Editing a helical minibinder against an XRE family protein

The target is a putative XRE family transcriptional regulator from Myxococcota, possibly just one domain of it: MPSYPLVVGAIMTAIPETIDARASTATAVARMSELDIRHLPVMAGDELVGILSQRDLERARAFLDSAPGVVGPNVGDLCTRTLLTVELDAPLDAVATQMADHKLGSALVLDEGELVGIVTNVDMYRCLADLVVQLQASQS

The starting binder has 84 residues: MSEEEKRIFEVAKEAFEEFIEQVKLVDENVSTARARRASYREKFQKGFAYIEKKFKDPEEAERAKRLFKFAFRNFLLYRKARRK

Computed backbone of the complex, before any changes:
């Protein structure tokens, strides 16, 4: 039998880097580049309020570069506020189904009401690839 | 396991063992889940810095950091199971 994780916590990226909602887009771009990541959970103080993608920043940055003197959006203005949040021990198949049904690229993982992880489409694809390899090895 | 793989594992284990000791201190001294999580994040970042200092090759550092994150998420799952 393949040994693989059955809950979202087992495949998540633990304790993702976050960014404050009042941060500038320039700060967010620098943060993503330095950390080599494409998604940042957005916090207002200690409250999770959204998620920001690299693509969102690229579009906003190009617009701001072309409009001098305009006060641009901060991270909180730009982030996606429609979130899927799930418990650390949520079944992996249920989380994958929710992401697919609602066309969401990520889910934020909570424990005791606090953000502890993030899982993305890429994480799900990696898990699927690993499972396929395991199943093929067990059939040999 | 290669000597490189053994070293990567050993450094990640060292970072995780130190992290666990720090978490025990936080759990004993901090009463709210929110304050505990903020402290966990700080201690986790120190583990990353420790790992980065141990390797000249960024790829080796990244492998060790992945092991450290893996250990941490298993720790969270273990704790959640025991709260039931």

The site combines a largely nonpolar surface (target G9, A10, M12, A14, I15, L88 and V116) with an acidic cluster (target D111, E112 and E114). The binder meets it with its second and third helices. All structures and binding outcomes here are computed, not measured. Edits name binder residues, and each mutant is built from, and compared with, the best design so far.

Q: F72L/L76F would impair recognition of the target. True?

A: Not true; predicted recognition stays steady. The smaller L72 loses target A14 and only grazes I15, while F76 extends from target V116 to M12, A14, I15 and L88. The pose shifts, and the two changes may offset each other. Neither is kept.

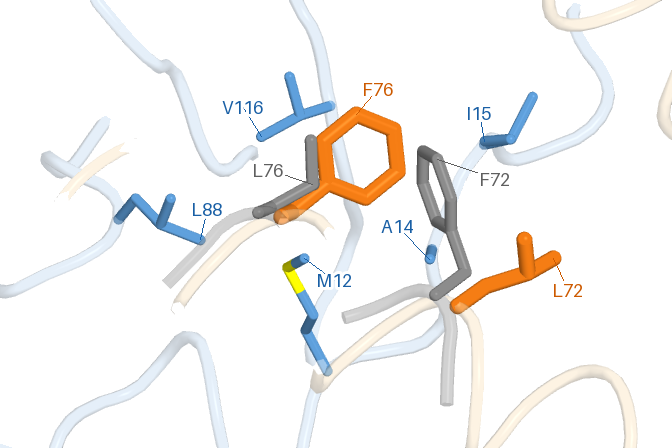
L76F and F72L near target M12, A14, I15, L88 and V116, with old side chains gray, new ones orange and target residues blue. Only one of the repeated predictions is pictured each time, with dashes for its possible hydrogen bonds; a bond that most other predictions lack is treated as absent in the text.

Q: Any binding benefit from L76W/R83Y?

A: None. It's a predicted liability, and no reliable pose emerges. Tryptophan may be too bulky where L76 meets target V116, and tyrosine cannot reproduce R83's salt bridges to target D111 and E112.

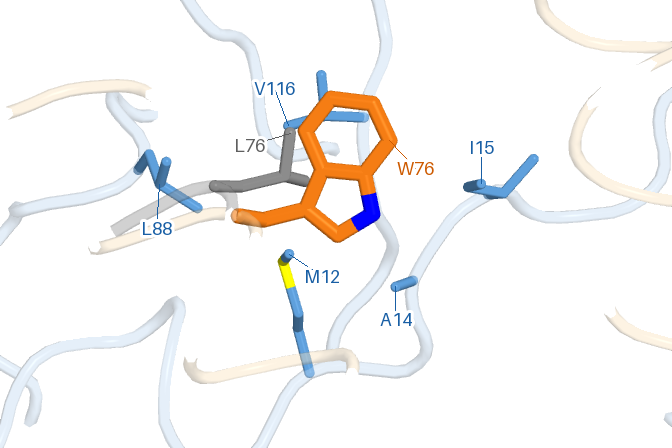
L76W near target M12, A14, I15, L88 and V116.

Q: Is binding worse or better with Q45K/R83K?

A: Neither; the prediction is about unchanged. Position 45 loses its hydrogen bond to target E17, and K83 bridges to target E112 but not D111. Both lost links appear dispensable here.

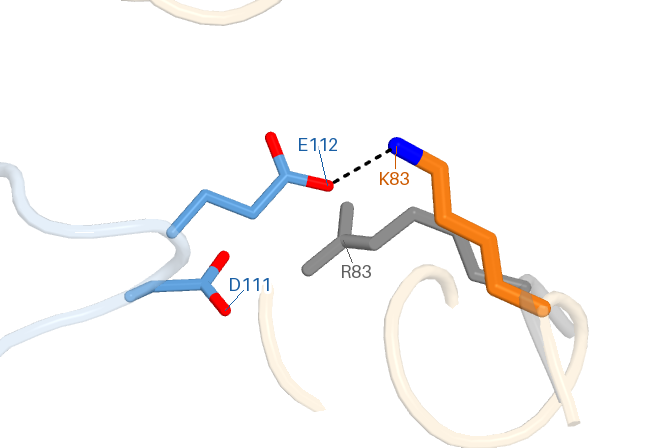
R83K beside target D111 and E112.

Q: F44R/R73L would weaken recognition. True?

A: True, recognition is predicted to suffer, and the pose becomes uncertain. A charge replaces the ring resting against target I15, while leucine lacks the arginine group that hydrogen-bonds to the backbone of target A10 and M12. Either could be responsible.

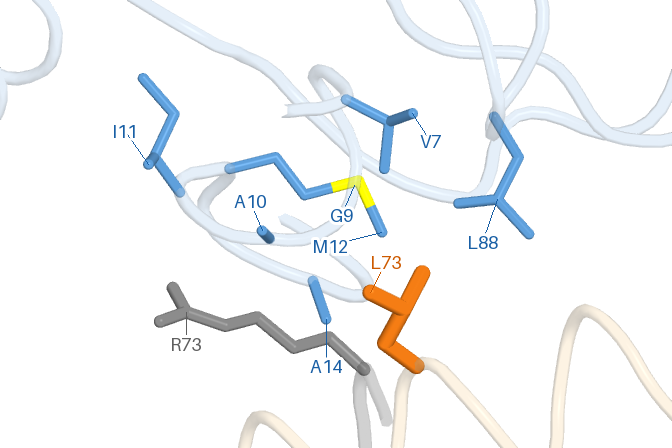
R73L near target G9, A10 and M12.

Q: Does A33L bring any benefit?

A: No predicted benefit, no harm. Leucine touches target E112 just as alanine does, and binder R36 loses its salt bridge to that residue. Extra hydrocarbon seems to offer little beside an acidic side chain.

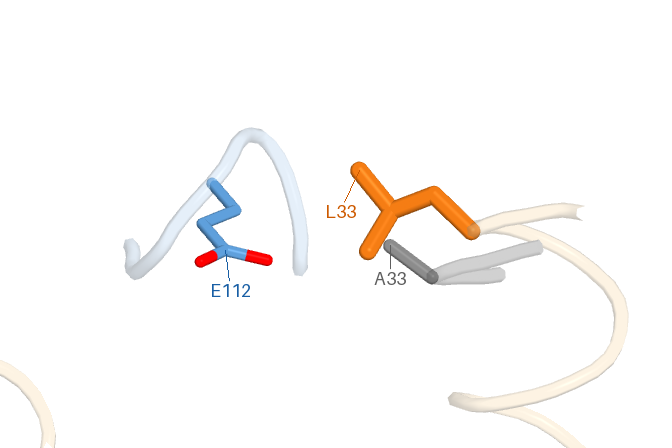
A33L beside target E112.

Q: Is binding worse or better with A12G?

A: Better, by prediction, and the edit is carried forward. Position 12, in the binder's first helix, makes no lasting target contact either way. Binder R79 gains a salt bridge to target D111 and binder R34 loses touch with target D46, but the contacts don't show why glycine helps.

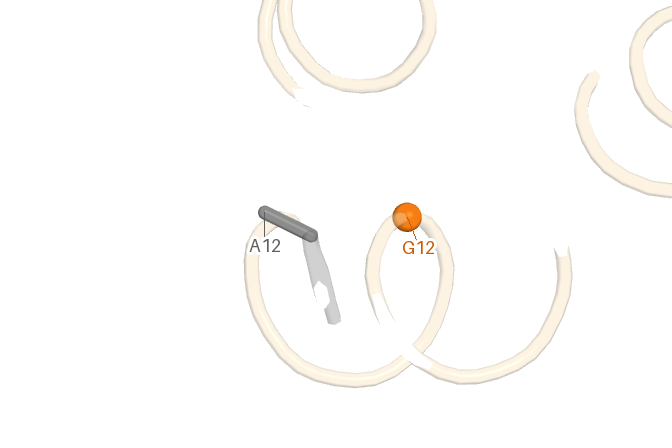
A12G, with no target residue close enough to draw.

Q: R34Q/R73K would impair recognition. True?

A: Not true; modelled recognition holds about level. In a shifted pose, Q34 trades a salt bridge with target E114 for contacts with target G45 and D46. K73 hydrogen-bonds to the backbone of target A10 and M12, suggesting that lysine can do arginine's job. The pair is not adopted.

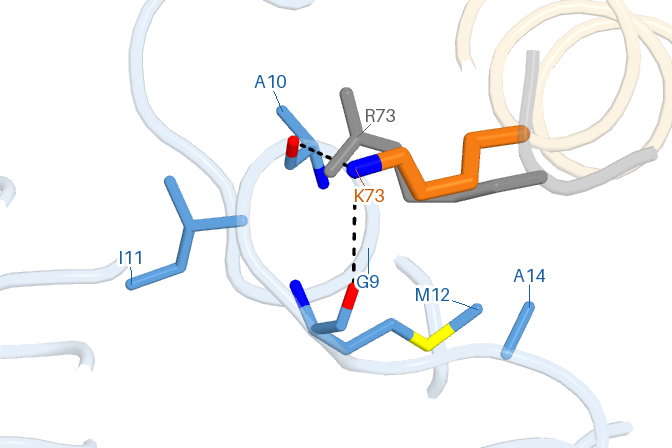
R73K near target G9, A10 and M12.

Q: Any binding benefit from F68G/L77D?

A: None. The predicted loss is large, with no dependable pose. Aspartate puts a charge where L77 nestles against target G9, A10 and L88, which is probably costly. F68 has no stable target contact at this stage, but glycine there could loosen the third helix.

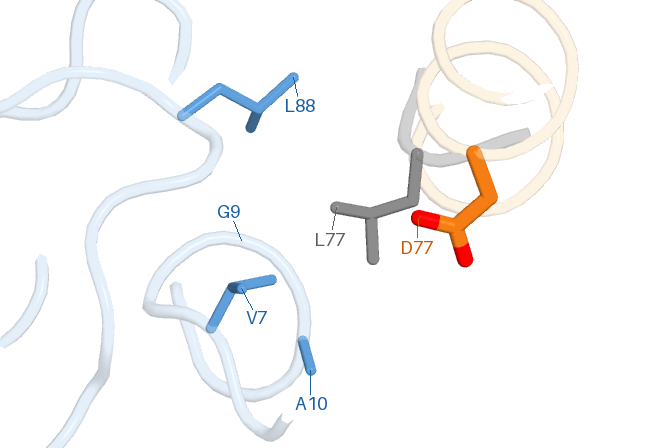
L77D near target V7, G9, A10 and L88.

Q: Is binding worse or better with R73M/L77S?

A: Worse, in the prediction, again without a trustworthy pose. Methionine cannot make R73's hydrogen bond to the target A10 backbone, and small, polar serine would cover less of the surface under L77. Their effects can't be separated.

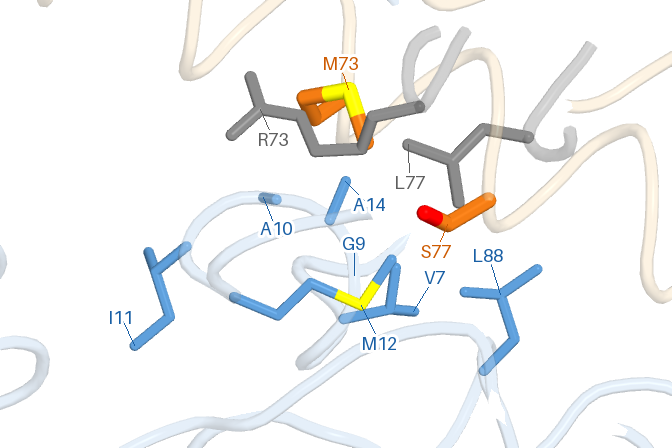
L77S and R73M near target G9, A10, M12 and L88.

Q: R34E/K69G would hurt recognition. True?

A: Not true; computed recognition is much the same. E34 gives up the salt bridge to target E114 and sits near the like-charged target D46. G69 loses lysine's links to target I15 and E17. The contacts don't explain this tolerance, and the edits are set aside.

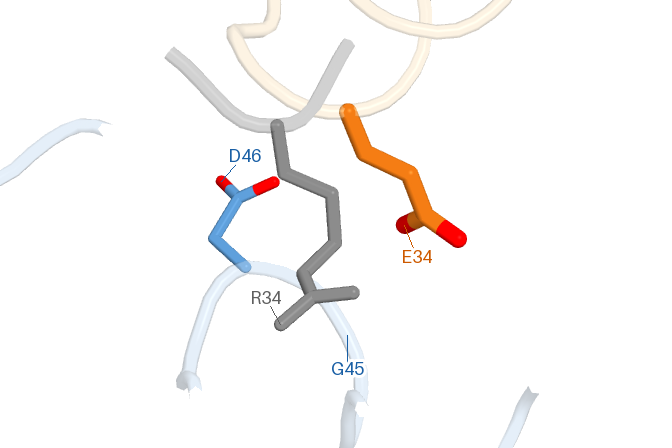
R34E near target G45 and D46, with the old binder laid onto the new pose.

Q: Is there any benefit from R41K/F72Y?

A: Yes, a large predicted benefit, and both edits join A12G. K41 brushes target D46, where arginine has no consistent contact. Y72 keeps an aromatic ring against target I15, and binder F68 now joins it. Better enclosure of I15 may contribute, but neither edit can take the credit alone.

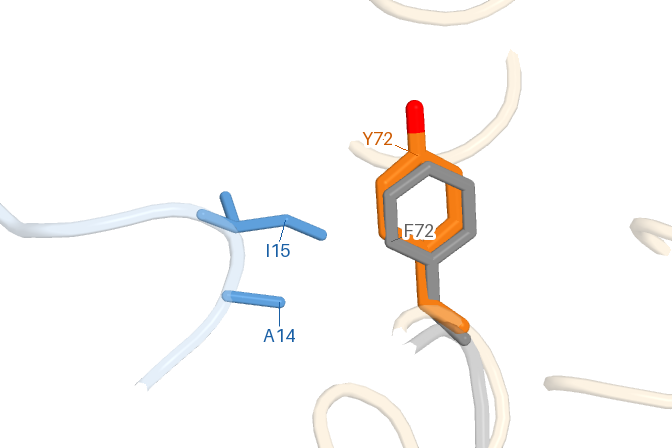
F72Y beside target A14 and I15.

Q: Is binding worse or better with F44L/N74M?

A: Predicted to be far worse. L44 still touches target I15, and position 74 stays off the interface. Leucine may cover I15 less well than a ring, or methionine may disturb the binder itself; the contacts don't settle it.

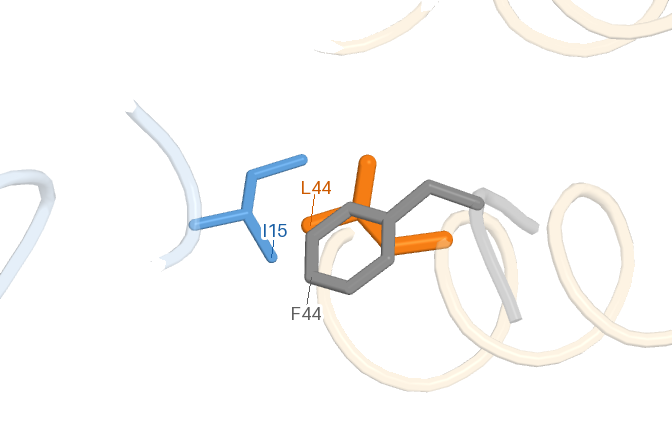
F44L beside target I15.

Q: K46E would impair recognition. True?

A: True, predicted recognition falls sharply. Neither side chain holds a target contact, yet the pose shifts, parting binder F48 from target I15, and binder A33 and R36 from target E112. Reversing a charge near an acidic site may act indirectly.

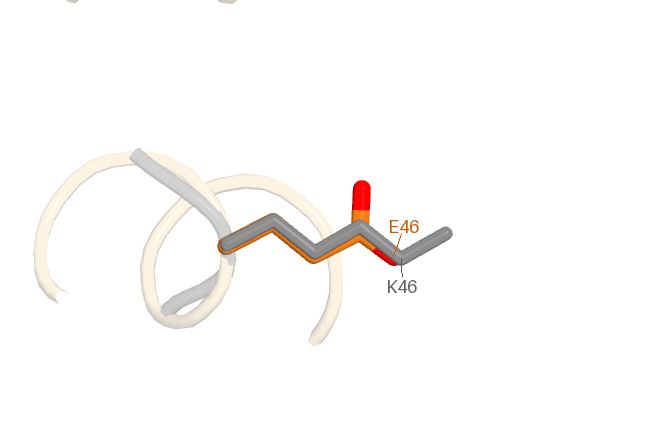
K46E, with the old binder laid onto the new pose and no target residue close enough to draw.

Q: Any binding benefit from R37H/R83H?

A: Yes, a predicted benefit, and both edits are kept. Like R37, H37 lies against target E114, but it also touches and hydrogen-bonds to target D111. Binder R34 gains a salt bridge to target E114. H83 gives up arginine's contacts with target D111 and E112.

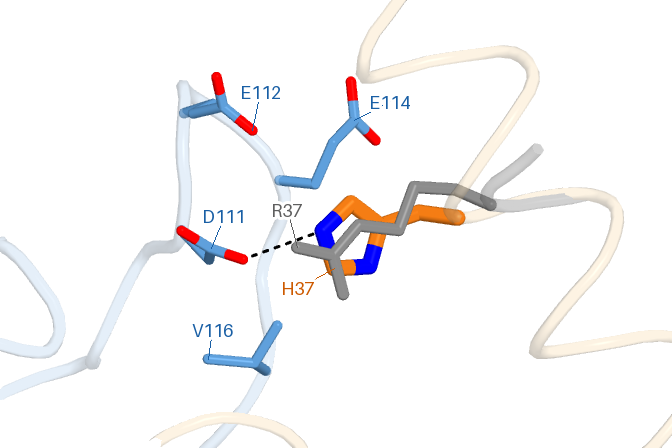
R37H near target D111, E112, E114 and V116.

Q: Is binding worse or better with H37R?

A: Worse, as modelled. This reversal isolates position 37. Arginine forms a salt bridge to target D111 but loses histidine's close packing and hydrogen bond there, so fit seems to matter more than charge. H37 stays.

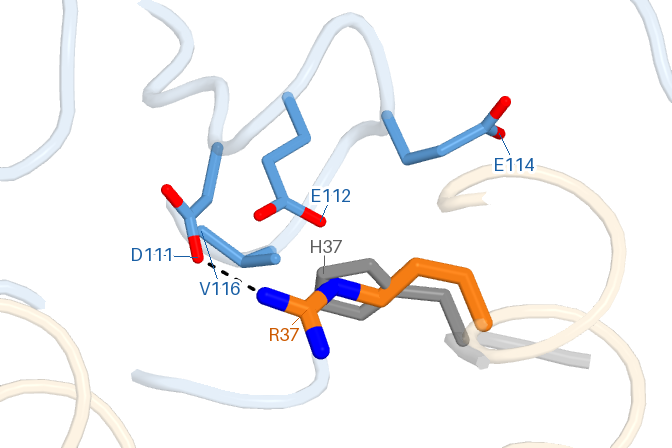
H37R near target D111, E112, E114 and V116.

Q: Q45N would weaken recognition. True?

A: True, and the predicted drop is large. Neither residue makes a lasting target contact in this design, so contacts don't account for it. Asparagine suits helices less well than glutamine and might unsettle the second helix.

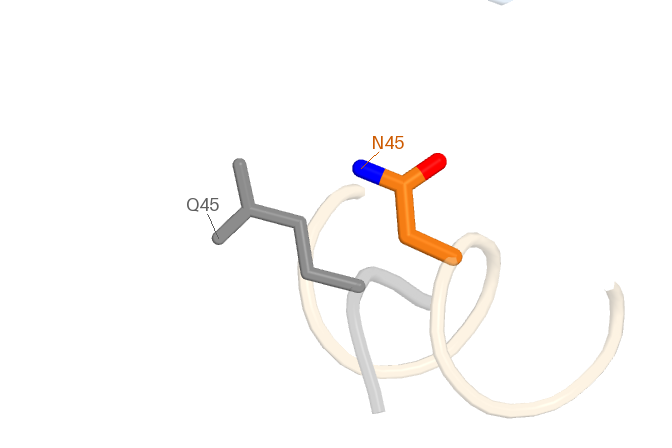
Q45N, with no target residue close enough to draw.

Q: Any benefit from R34E/H83R?

A: None. It's a major predicted liability. R83 regains salt bridges to target D111 and E112, but E34 faces like charges at target D46 and E114. Binder H37's hydrogen bond moves from target D111 to E112, and binder F48 and F68 leave target I15. R34E was tolerated in an earlier pairing, so repulsion alone is an incomplete explanation.

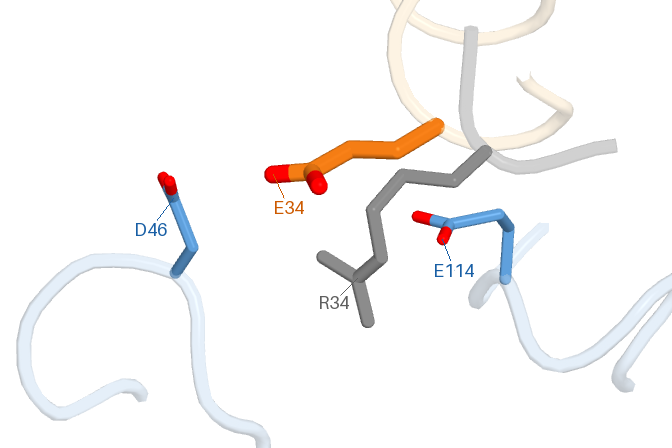
R34E near target D46 and E114.

Q: Is binding worse or better with E18T/H83R?

A: Worse, by prediction. Position 18 remains away from the target. R83 again bridges to target D111 and E112, and binder H37 again loses its hydrogen bond to D111. The two may compete for that aspartate, though an effect of T18 can't be excluded.

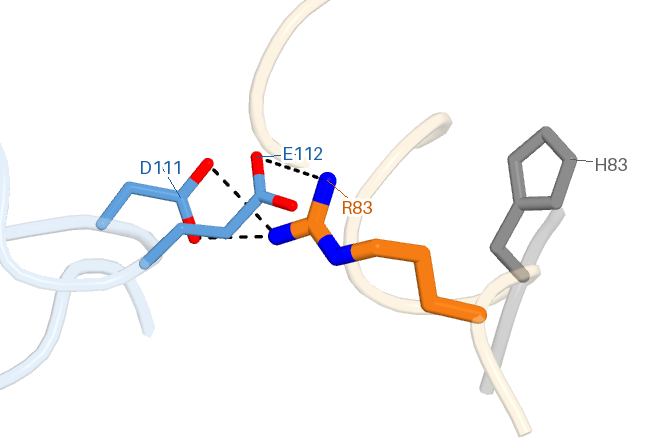
H83R beside target D111 and E112.

Q: A15G/Y40R would impair recognition. True?

A: True, predicted recognition is far poorer. Neither position holds a target contact before or after, yet binder H37 lets go of target D111 and binder R34 loses its salt bridge to target E114. The edits may disturb how the helices support these residues.

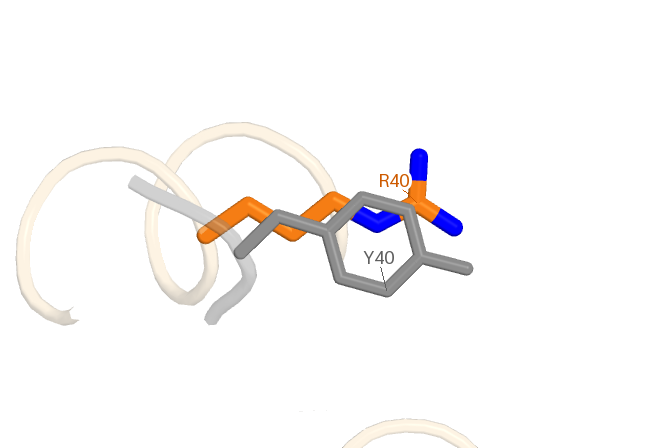
A15G/Y40R shown at position 40, with no target residue close enough to draw.

The best design overall carries A12G/R37H/R41K/F72Y/R83H and is predicted to bind far better than the start, with a confidently modelled interface: MSEEEKRIFEVGKEAFEEFIEQVKLVDENVSTARARHASYKEKFQKGFAYIEKKFKDPEEAERAKRLFKFAYRNFLLYRKARHK

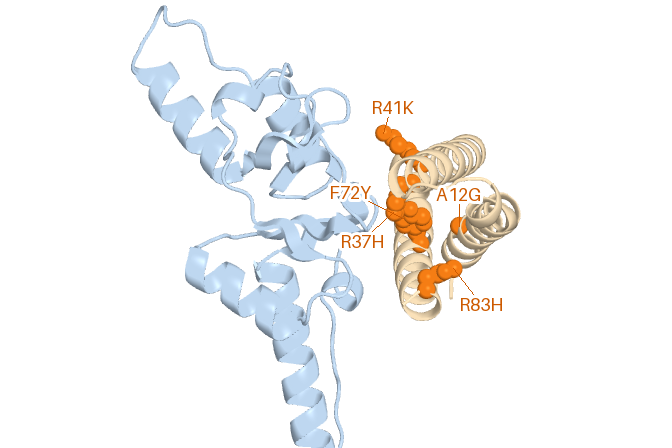
The final complex, with the target pale blue, the binder pale orange and side chains that differ from the start as orange spheres.

So what does this target want? The predictions favor aromatic rings around target I15, supplied by binder F44, F48, F68 and Y72. They favor moderately sized nonpolar side chains at binder 76 and 77, against target V116 and the G9, A10 and L88 patch. Binder 73 seems to need a long hydrogen-bond donor, arginine or lysine, to reach the target backbone at A10 and M12.

At the acidic cluster, the predictions favor histidine at binder 37, bonded to target D111, with binder R34, R36 and K80 supplying salt bridges. More salt bridges are not automatically better: with H37 present, both mutants restoring R83 fare worse.

The predictions argue against K46E and Q45N, although neither touches the target. On the weaker evidence of paired edits, they also discourage polar residues at binder 77, tryptophan at 76, nonpolar residues at 73 and losing the ring at 44.